Tuning a nanobody against a helix-hairpin-helix protein

The target is a helix-hairpin-helix DNA-binding motif class 1 domain-containing protein from Gammaproteobacteria, possibly just one domain of it. The site spans helices and loops in the C-terminal half of the sequence, and the binder is a 126-residue nanobody.

Target sequence: MAGTVKKRAKVKNTSSLETIEGVGPKRRQMLLKYMGGLQGLRNASVEEIAKVPGISQGLAEKIFWSLKH

Starting nanobody: EVQLVESGGGLVQPGGSLRLSCAASGRTSSINAMAWYRQAPGKGRELVAGITGSGFLHYADSVKGRFTISRDNAKNTLYLQMNSLRPEDTAVYYCAAYVYRRAGGRRFVRVGVDYWGQGTLVTVSS

This is the structural model for those sequences.
């Protein structure tokens, strides 16, 4: 991990979520709220993502895979 | 605990095909999704293709149309059919599994993949 200073730990880079097809500002906000931030979302199962209000099963599948490295 | 064992790698000429297999054993009912990753020499590991329990398929843009992921649930085996192979597909291919969390269970923090196989080498060369 090429970490200098605490930039990554402090950055709430939620704009990258909006590059996911079908995820706009409202859905981004709900995802982060329900999952407890970006790290929670990155570790969530498809089923957990699909329980977020406004997130369909199909969109949850897309979100899940888009957040994998 | 889940164990993953890959097979099917080898040397193939550009334009050729290979089929990779990944046998899953152990607590396979806990598997939420499975995937193939690959790692070329000197590079990071990248997602190639994934399949969820619902059957939803995901492919990296670089392999879309050439690779096909599938799963035989009766055999607990994940497959990757690789067609029209190119030298840039040369890599160690890893099987990966994601397991779902249990309700009321302990929190184990894992970033991304929960279980990895040992990998199988694919070399595409003239």
């Amino acid at each position: 991990m090429a970490g200098t200073v605490k930039k990554r730990a402090k950055v709430k880079n939620t704009s990258s979520l909006e590059t996911i097809e079908g995820v706009g500002p409202k859905r981004r906000q709900m995802l982060l709220k329900y999952m407890g931030g970006l790290q929670g979302l990155r570790n969530a199962s498809v089923e957990e993502i699909a329980k977020v209000p406004g997130i369909s099963q199909g969109l949850a599948e897309k979100i899940f895979w888009s957040l994998k490295h | 605990e889940v164990q993953l064992v890959e097979s099917g790698g080898g040397l193939v000429q550009p334009g050729g095909s290979l089929r990779l297999s990944c046998a899953a054993s152990g607590r396979t009912s806990s598997i939420n999704a499975m995937a193939w990753y690959r790692q070329a020499p000197g590079k990071g590991r990248e997602l190639v293709a994934g399949i969820t329990g619902s059957g939803f398929l995901h492919y990296a843009d670089s392999v879309k149309g050439r690779f096909t992921i599938s799963r035989d649930n009766a055999k607990n085996t994940l497959y990757l059919q690789m067609n029209s192979l190119r030298p840039e597909d040369t890599a160690v291919y890893y099987c990966a599994a994601y397991v779902y969390r249990r309700a009321g269970g302990r929190r184990f923090v894992r970033v991304g993949v929960d279980y990895w196989g040992q990998g199988t080498l694919v070399t595409v060369s003239s």

Nothing here is measured in a laboratory: the structures and outcomes are all computed predictions. Residues are numbered sequentially along each chain, not by an antibody scheme.

At the start, binder Ala33, Ala35, Leu47, Thr52, Phe56, His58 and Tyr98 surround target Trp65, while binder Thr52 and Ser54 hydrogen-bond to target Glu61. Each variant is built on the running best, initially this design, and compared with it.

Per the model, binding after p.Tyr98Trp + p.Arg107Leu + p.Val111Gly, all in CDR3, moves upward. Binder Trp98 lies against target Trp65 and Lys68 as the tyrosine did, but with a broader ring. Leu107 grazes target Ser45 and Glu48, where arginine had no lasting contact. Gly111 exchanges valine's faint touch on target Arg42 and Asn43 for a backbone hydrogen bond to Asn43. Any of these could contribute, and all three are carried forward.

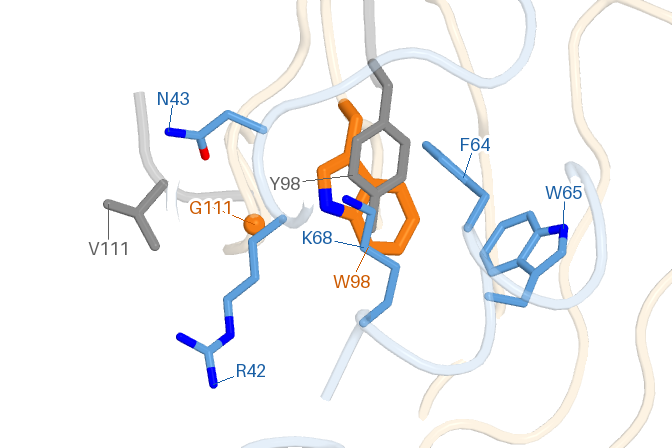
Binder p.Tyr98Trp + p.Val111Gly, with old side chains gray, new ones orange, and target Arg42, Asn43, Phe64, Trp65 and Lys68 blue. Only one of the repeated predictions is pictured each time, with dashes for its possible hydrogen bonds; the text counts only contacts that most of the models share.

If the binder undergoes p.Thr52Leu in CDR2, the complex is expected to form less readily. Leucine keeps threonine's packing against target Glu61, Phe64 and Trp65 and reaches Val46 too, but has no hydroxyl to bond with Glu61. The added nonpolar contact apparently cannot repay that loss, so Thr52 stays.

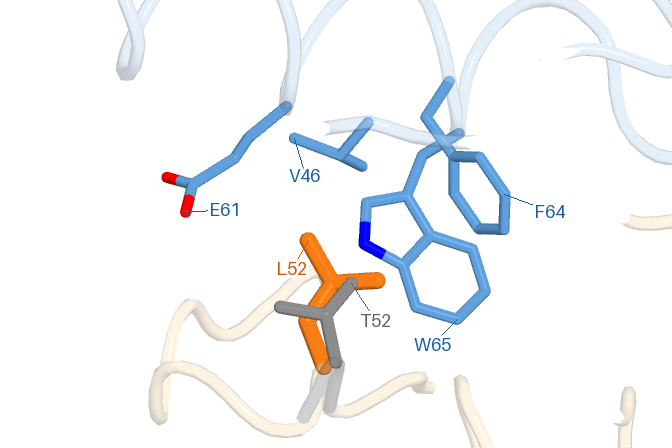
Binder p.Thr52Leu with target Val46, Glu61, Phe64 and Trp65.

Modeling suggests that, upon p.Val109Met + p.Gly112Arg in CDR3, the binder loses affinity. Met109 still meets target Phe64 and adds Ser45, but valine's main-chain hydrogen bond with target Asn43 disappears, as does the bond from the binder's Arg110 backbone to target Lys68. Position 112 has no stable partner before or after. The loop may be seated less well, through either substitution, and neither is kept.

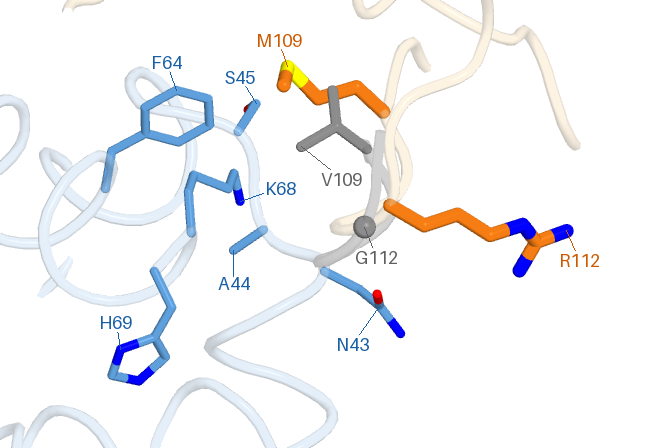
Binder p.Val109Met + p.Gly112Arg with target Asn43, Ser45, Phe64 and Lys68.

Once p.Asn32Ala is introduced in CDR1, the predicted interaction strengthens. The asparagine only brushed target Glu47 and Phe64, and alanine makes no lasting contact, while binder Val109 now rests against target Ser45. Removing a marginal polar group may let CDR3 settle, though the contacts offer no direct explanation. Ala32 joins the running best.

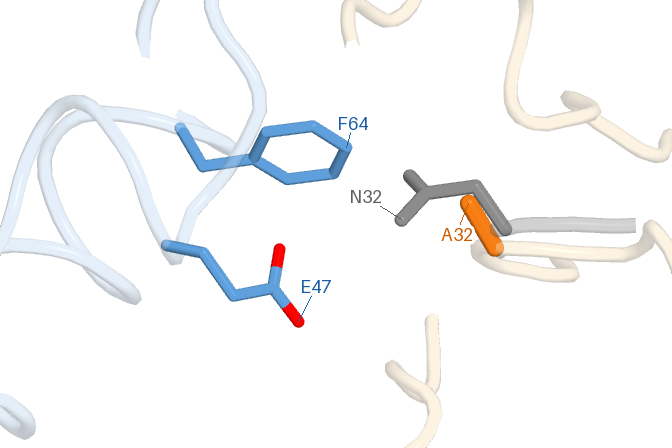
Binder p.Asn32Ala with target Glu47 and Phe64.

With p.Ala33Asn in place in CDR1, the modeled target is engaged worse than by the running best. Asparagine touches target Phe64 and Trp65 just as alanine did, but binder Thr52 loses Phe64, and the binder's Arg110 backbone loses target Lys68. A larger, polar amide probably fits poorly against these aromatic rings. Ala33 is retained.

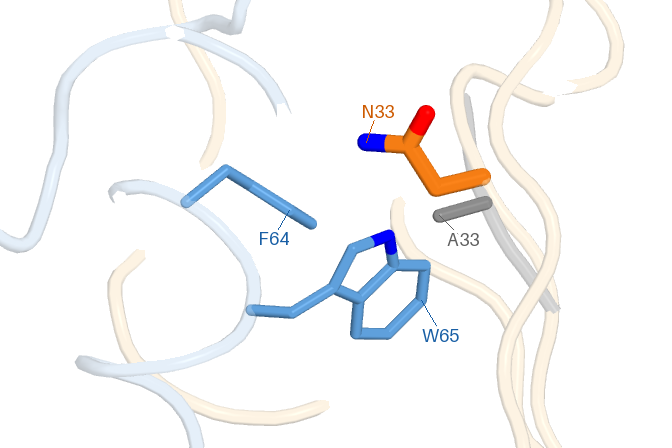
Binder p.Ala33Asn with target Phe64 and Trp65.

Against the target, the CDR2 variant p.Thr52Val + p.Ser54Lys is predicted to perform worse than the running best. Valine is nearly threonine's shape and preserves its packing, adding target Val46, while Lys54 finds no stable partner. Neither hydrogen-bonds to target Glu61 as the old residues did. This again suggests that the carboxylate needs hydroxyl partners, although the two losses cannot be weighed separately. Both substitutions are dropped.

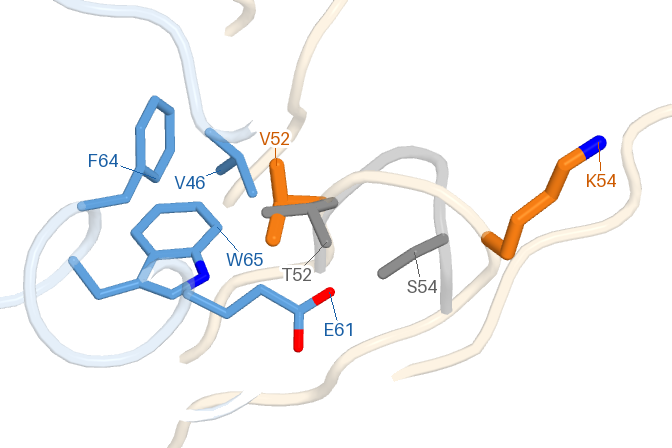
Binder p.Thr52Val + p.Ser54Lys with target Val46, Glu61, Phe64 and Trp65.

After p.Tyr100Lys + p.Leu107Tyr + p.Val109Tyr in CDR3, computed binding moves sharply downward. Binder Tyr100 lay against target Glu47 and hydrogen-bonded to it, whereas lysine, despite its complementary charge, holds on to nothing. Backbone bonds also vanish from binder position 107 to target Ser45, from 109 to target Asn43 and from 110 to target Lys68. The damage is too widespread to assign to one substitution, and none is kept.

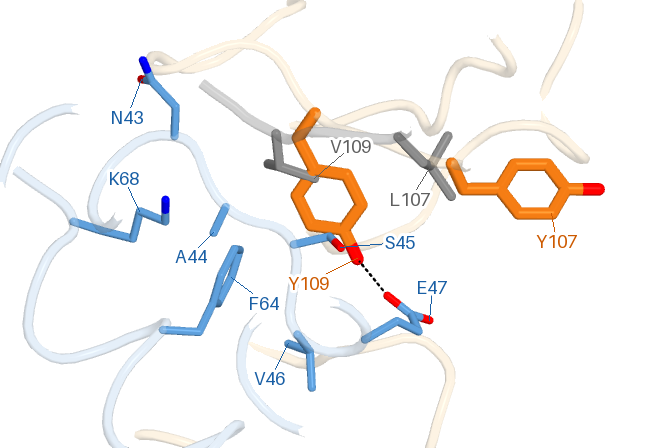
Binder p.Leu107Tyr + p.Val109Tyr with target Asn43, Ser45, Glu47, Phe64 and Lys68.

If the binder undergoes p.Val109Gly, the complex is expected to form about as readily. Glycine gives up valine's packing against target Ser45 and Phe64 but still bonds to Asn43 through its backbone. Binder Leu107 and Arg110 lose their backbone bonds, while binder Gly104 and Gly105 gain bonds to target Ser45, which binder Tyr100 now also touches. The loop seems to compensate by rearranging. With no clear gain, Val109 stays.

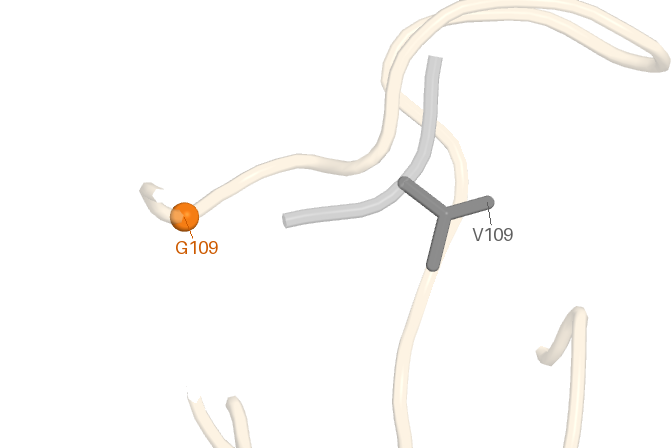
Binder p.Val109Gly, with the old binder laid onto the new pose and no target residue close enough to draw.

Modeling suggests that, upon p.Phe108Leu + p.Val113Pro in CDR3, the binder gains affinity. Phe108 rested on target Asn43, whereas leucine only skims Asn43 and Ser45. Position 113 goes from no stable contact to grazing target His69. The clearer gains are nearby: binder Leu107 adds backbone bonds with target Ser45 and Glu48, and binder Tyr100 settles against that serine. A smaller side chain or proline's rigidity may favor a better-fitting loop shape. Both substitutions are carried forward.

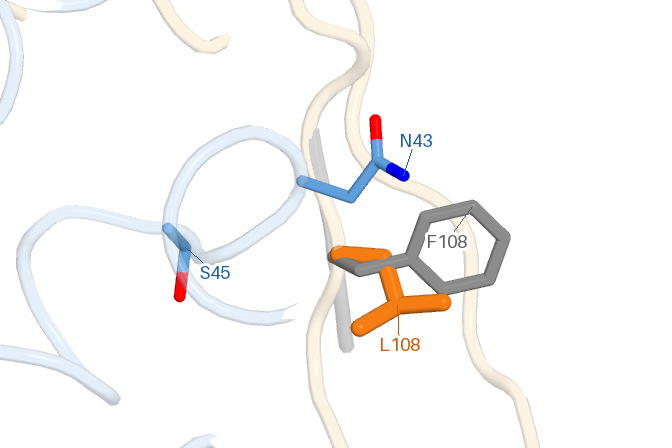
Binder p.Phe108Leu with target Asn43 and Ser45.

Once p.Thr52His + p.Val109Gln is introduced, the predicted interaction weakens. His52 touches target Val46 and Glu61 but forfeits the Glu61 hydrogen bond and the packing against Phe64 and Trp65. Gln109 keeps valine's contacts except the backbone bond to target Lys68, and binder Gly111 loses its bond with target His69. This fits a preference for threonine at 52, though glutamine may share the blame. Neither is kept.

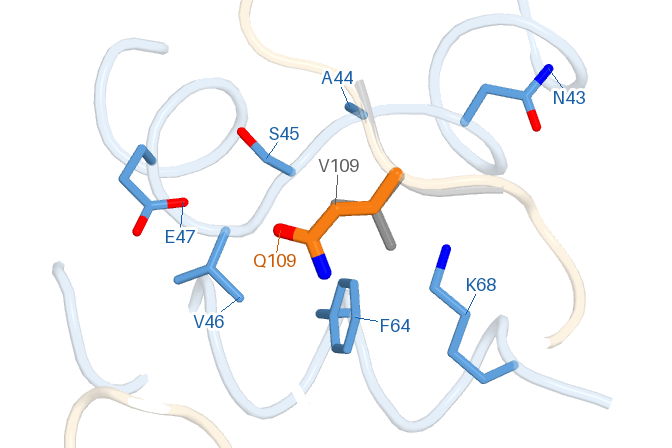
Binder p.Val109Gln with target Asn43, Ser45, Phe64 and Lys68.

With p.Gly111Tyr in place, the modeled target is engaged about as well as by the running best. Tyrosine keeps the backbone bond to target Asn43 and lies against target Arg42, Leu67, Lys68 and His69, but loses glycine's main-chain bond with His69. The gain and loss may cancel, and Gly111 stays.

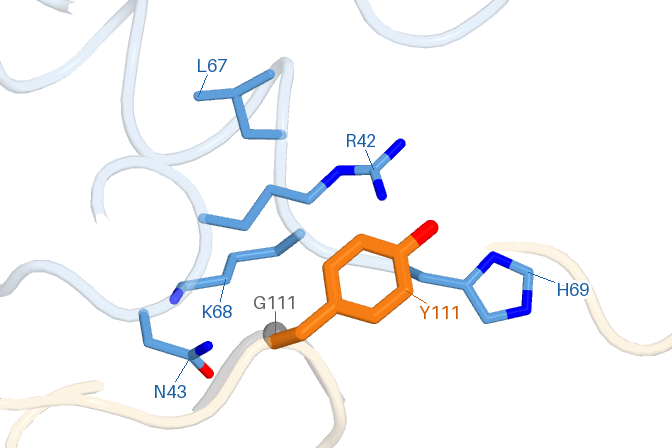
Binder p.Gly111Tyr with target Arg42, Asn43, Leu67, Lys68 and His69.

The p.Tyr100Thr + p.Val109Tyr variant is predicted to perform far worse than the running best. Thr100 loses tyrosine's hold on target Ser45 and Glu47. Tyr109 retains target Asn43, Ser45 and Phe64 but not Lys68. Binder Leu107 and Arg110 also shed backbone bonds, although binder Trp98 gains target Phe64. Both variants lacking Tyr100 fare badly, suggesting that its ring and hydroxyl anchor the loop, but both also carry Tyr109, so the cause is not isolated. The pair is discarded.

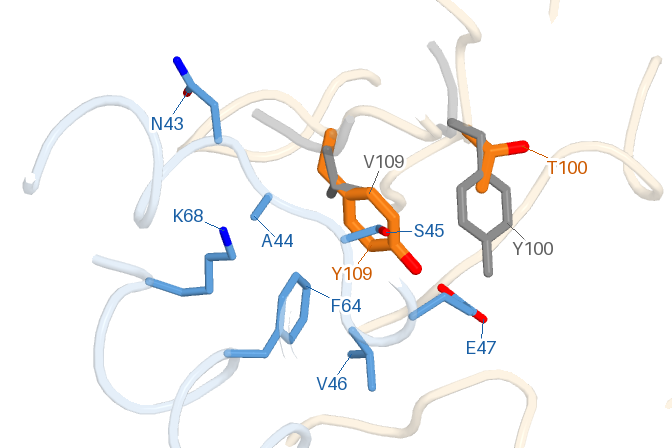
Binder p.Tyr100Thr + p.Val109Tyr with target Asn43, Ser45, Glu47, Phe64 and Lys68.

Per the model, binding after p.Thr52Arg + p.Leu107Tyr + p.Val109Arg moves steeply downward. The old residues bonded to target Glu61, Ser45 and Asn43, among others, but the variant cannot be placed reliably, so its contacts are unknown. Long, charged side chains may be hard to accommodate beside target Phe64. The running best is unchanged.

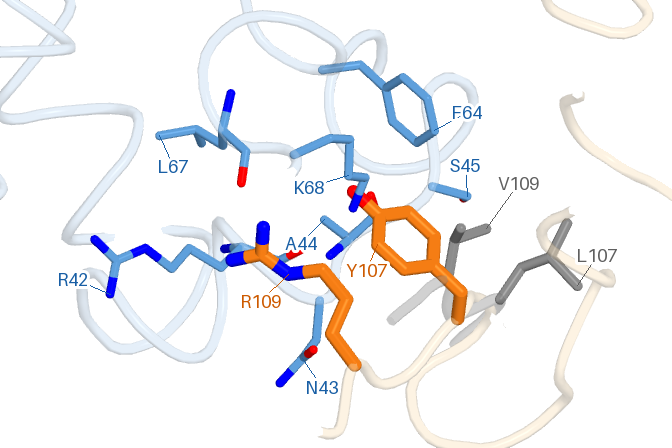
Binder p.Leu107Tyr + p.Val109Arg, laid onto the earlier design's pose, with target Asn43, Ser45, Phe64 and Lys68.

If the binder undergoes p.Gly105His in CDR3, the complex is expected to form about as readily. Glycine and histidine alike only brush target Glu48, so the added ring seems neither to help nor to obstruct. It is not adopted.

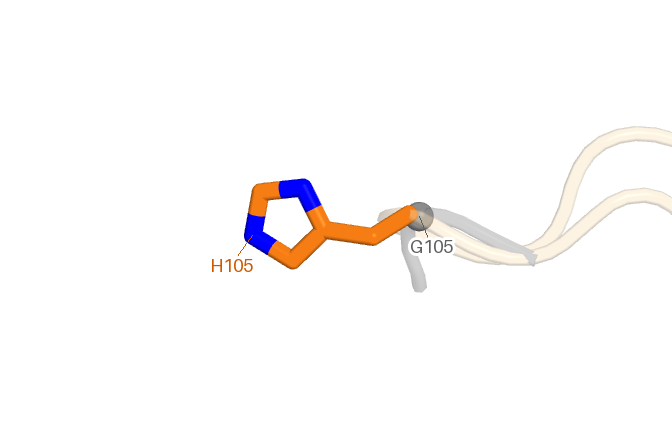
Binder p.Gly105His, with no target residue close enough to draw.

Modeling suggests that, upon p.Gly111Glu, the binder roughly retains its affinity. Glutamate leans against target Arg42 and forms a salt bridge with it, keeping the backbone bond to target Asn43 but losing the one with His69. Pairing charges means stripping away some of their water, which together with the lost bond may offset the attraction. Gly111 remains.

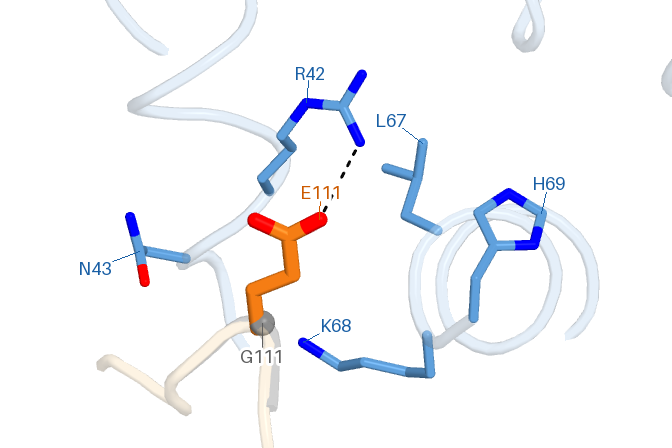
Binder p.Gly111Glu with target Arg42, Asn43, Leu67, Lys68 and His69.

Once p.Leu107Tyr is introduced alone, the predicted interaction persists essentially unaltered. Tyrosine loses leucine's packing and main-chain pairing with target Ser45, yet its backbone still bonds to target Ser45 and Glu48. The side chain seems secondary here, which suggests that the earlier losses involving Tyr107 owe more to the accompanying substitutions. Leu107 stays.

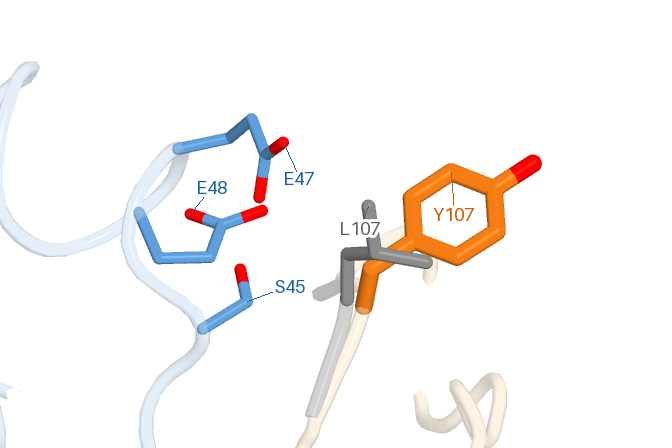
Binder p.Leu107Tyr with target Ser45, Glu47 and Glu48.

With p.Arg110Gln in place in CDR3, the modeled target is engaged about as well as by the running best. Both residues bond to target Lys68 through the backbone, which probably explains why the positive charge is dispensable. The substitution is not carried forward.

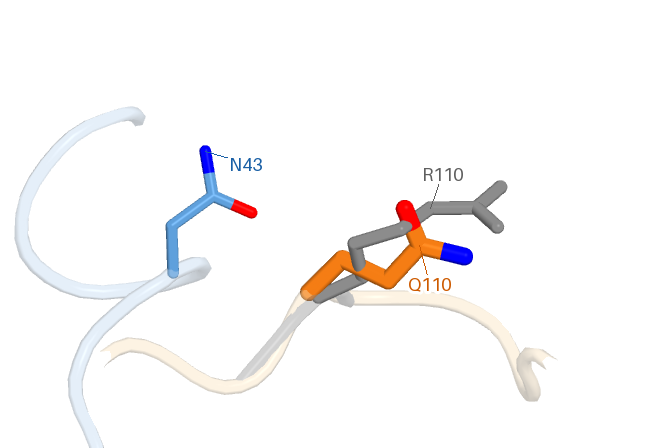
Binder p.Arg110Gln with target Asn43.

Against the target, the p.Ile51Tyr + p.His58Trp + p.Trp98Asp variant is predicted to perform worse than the running best. In CDR2, position 51 still only grazes target Trp65, while Trp58 keeps that residue and adds target His69. Asp98 trades packing against target Trp65 and Lys68 for a salt bridge to the lysine. Binder Val109 and Arg110 lose their backbone bonds to that lysine, and binder framework residue Tyr37 loses target His69. Removing the ring at 98 is a plausible but unisolated cause, and all three substitutions are dropped.

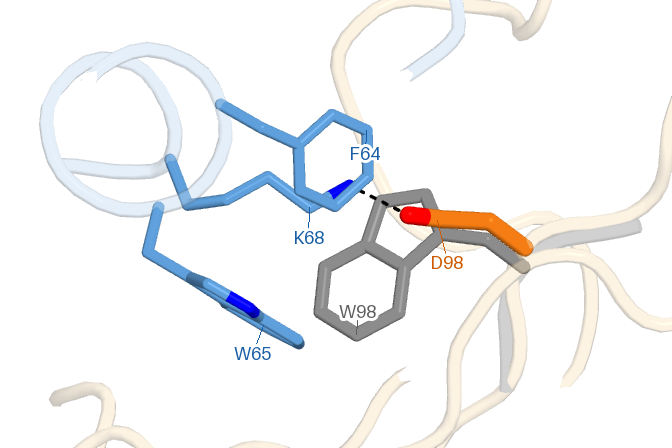
Binder p.Trp98Asp with target Phe64, Trp65 and Lys68.

The best design overall carries p.Asn32Ala + p.Tyr98Trp + p.Arg107Leu + p.Phe108Leu + p.Val111Gly + p.Val113Pro. It is predicted to bind far better than the starting nanobody, and its interface is modeled with confidence.

Final nanobody: EVQLVESGGGLVQPGGSLRLSCAASGRTSSIAAMAWYRQAPGKGRELVAGITGSGFLHYADSVKGRFTISRDNAKNTLYLQMNSLRPEDTAVYYCAAWVYRRAGGRLLVRGGPDYWGQGTLVTVSS

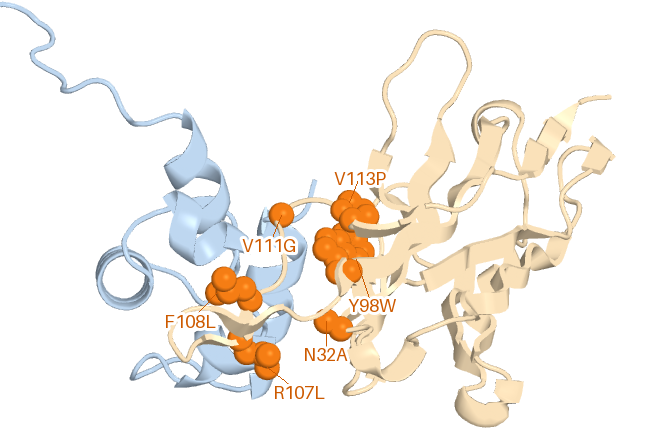
The whole final complex, with the target pale blue, the binder pale orange and side chains that differ from the start as orange spheres.

The predictions favor a binder that encloses target Trp65 and neighboring Phe64 with small and aromatic side chains. On the binder, that means a small alanine at 33 and an aromatic ring at 98, supported by Ala35, Leu47, Phe56 and His58. Target Glu61 appears best served by the hydroxyls of binder Thr52 and Ser54, and every variant replacing Thr52 is predicted to lose ground.

Along CDR3, the predictions favor keeping Tyr100 against target Ser45 and Glu47, and a loop whose backbone can reach target Asn43, Ser45, Glu48, Lys68 and His69. Binder position 109 accepts valine or glycine, while larger residues there appear only in losing combinations. Binder positions 105, 107, 110 and 111 tolerate the single substitutions tried without benefiting from them. The changes the predictions discourage are polar bulk at 33, loss of the hydrogen bonds to target Glu61, and combinations that trade aromatic packing for charge.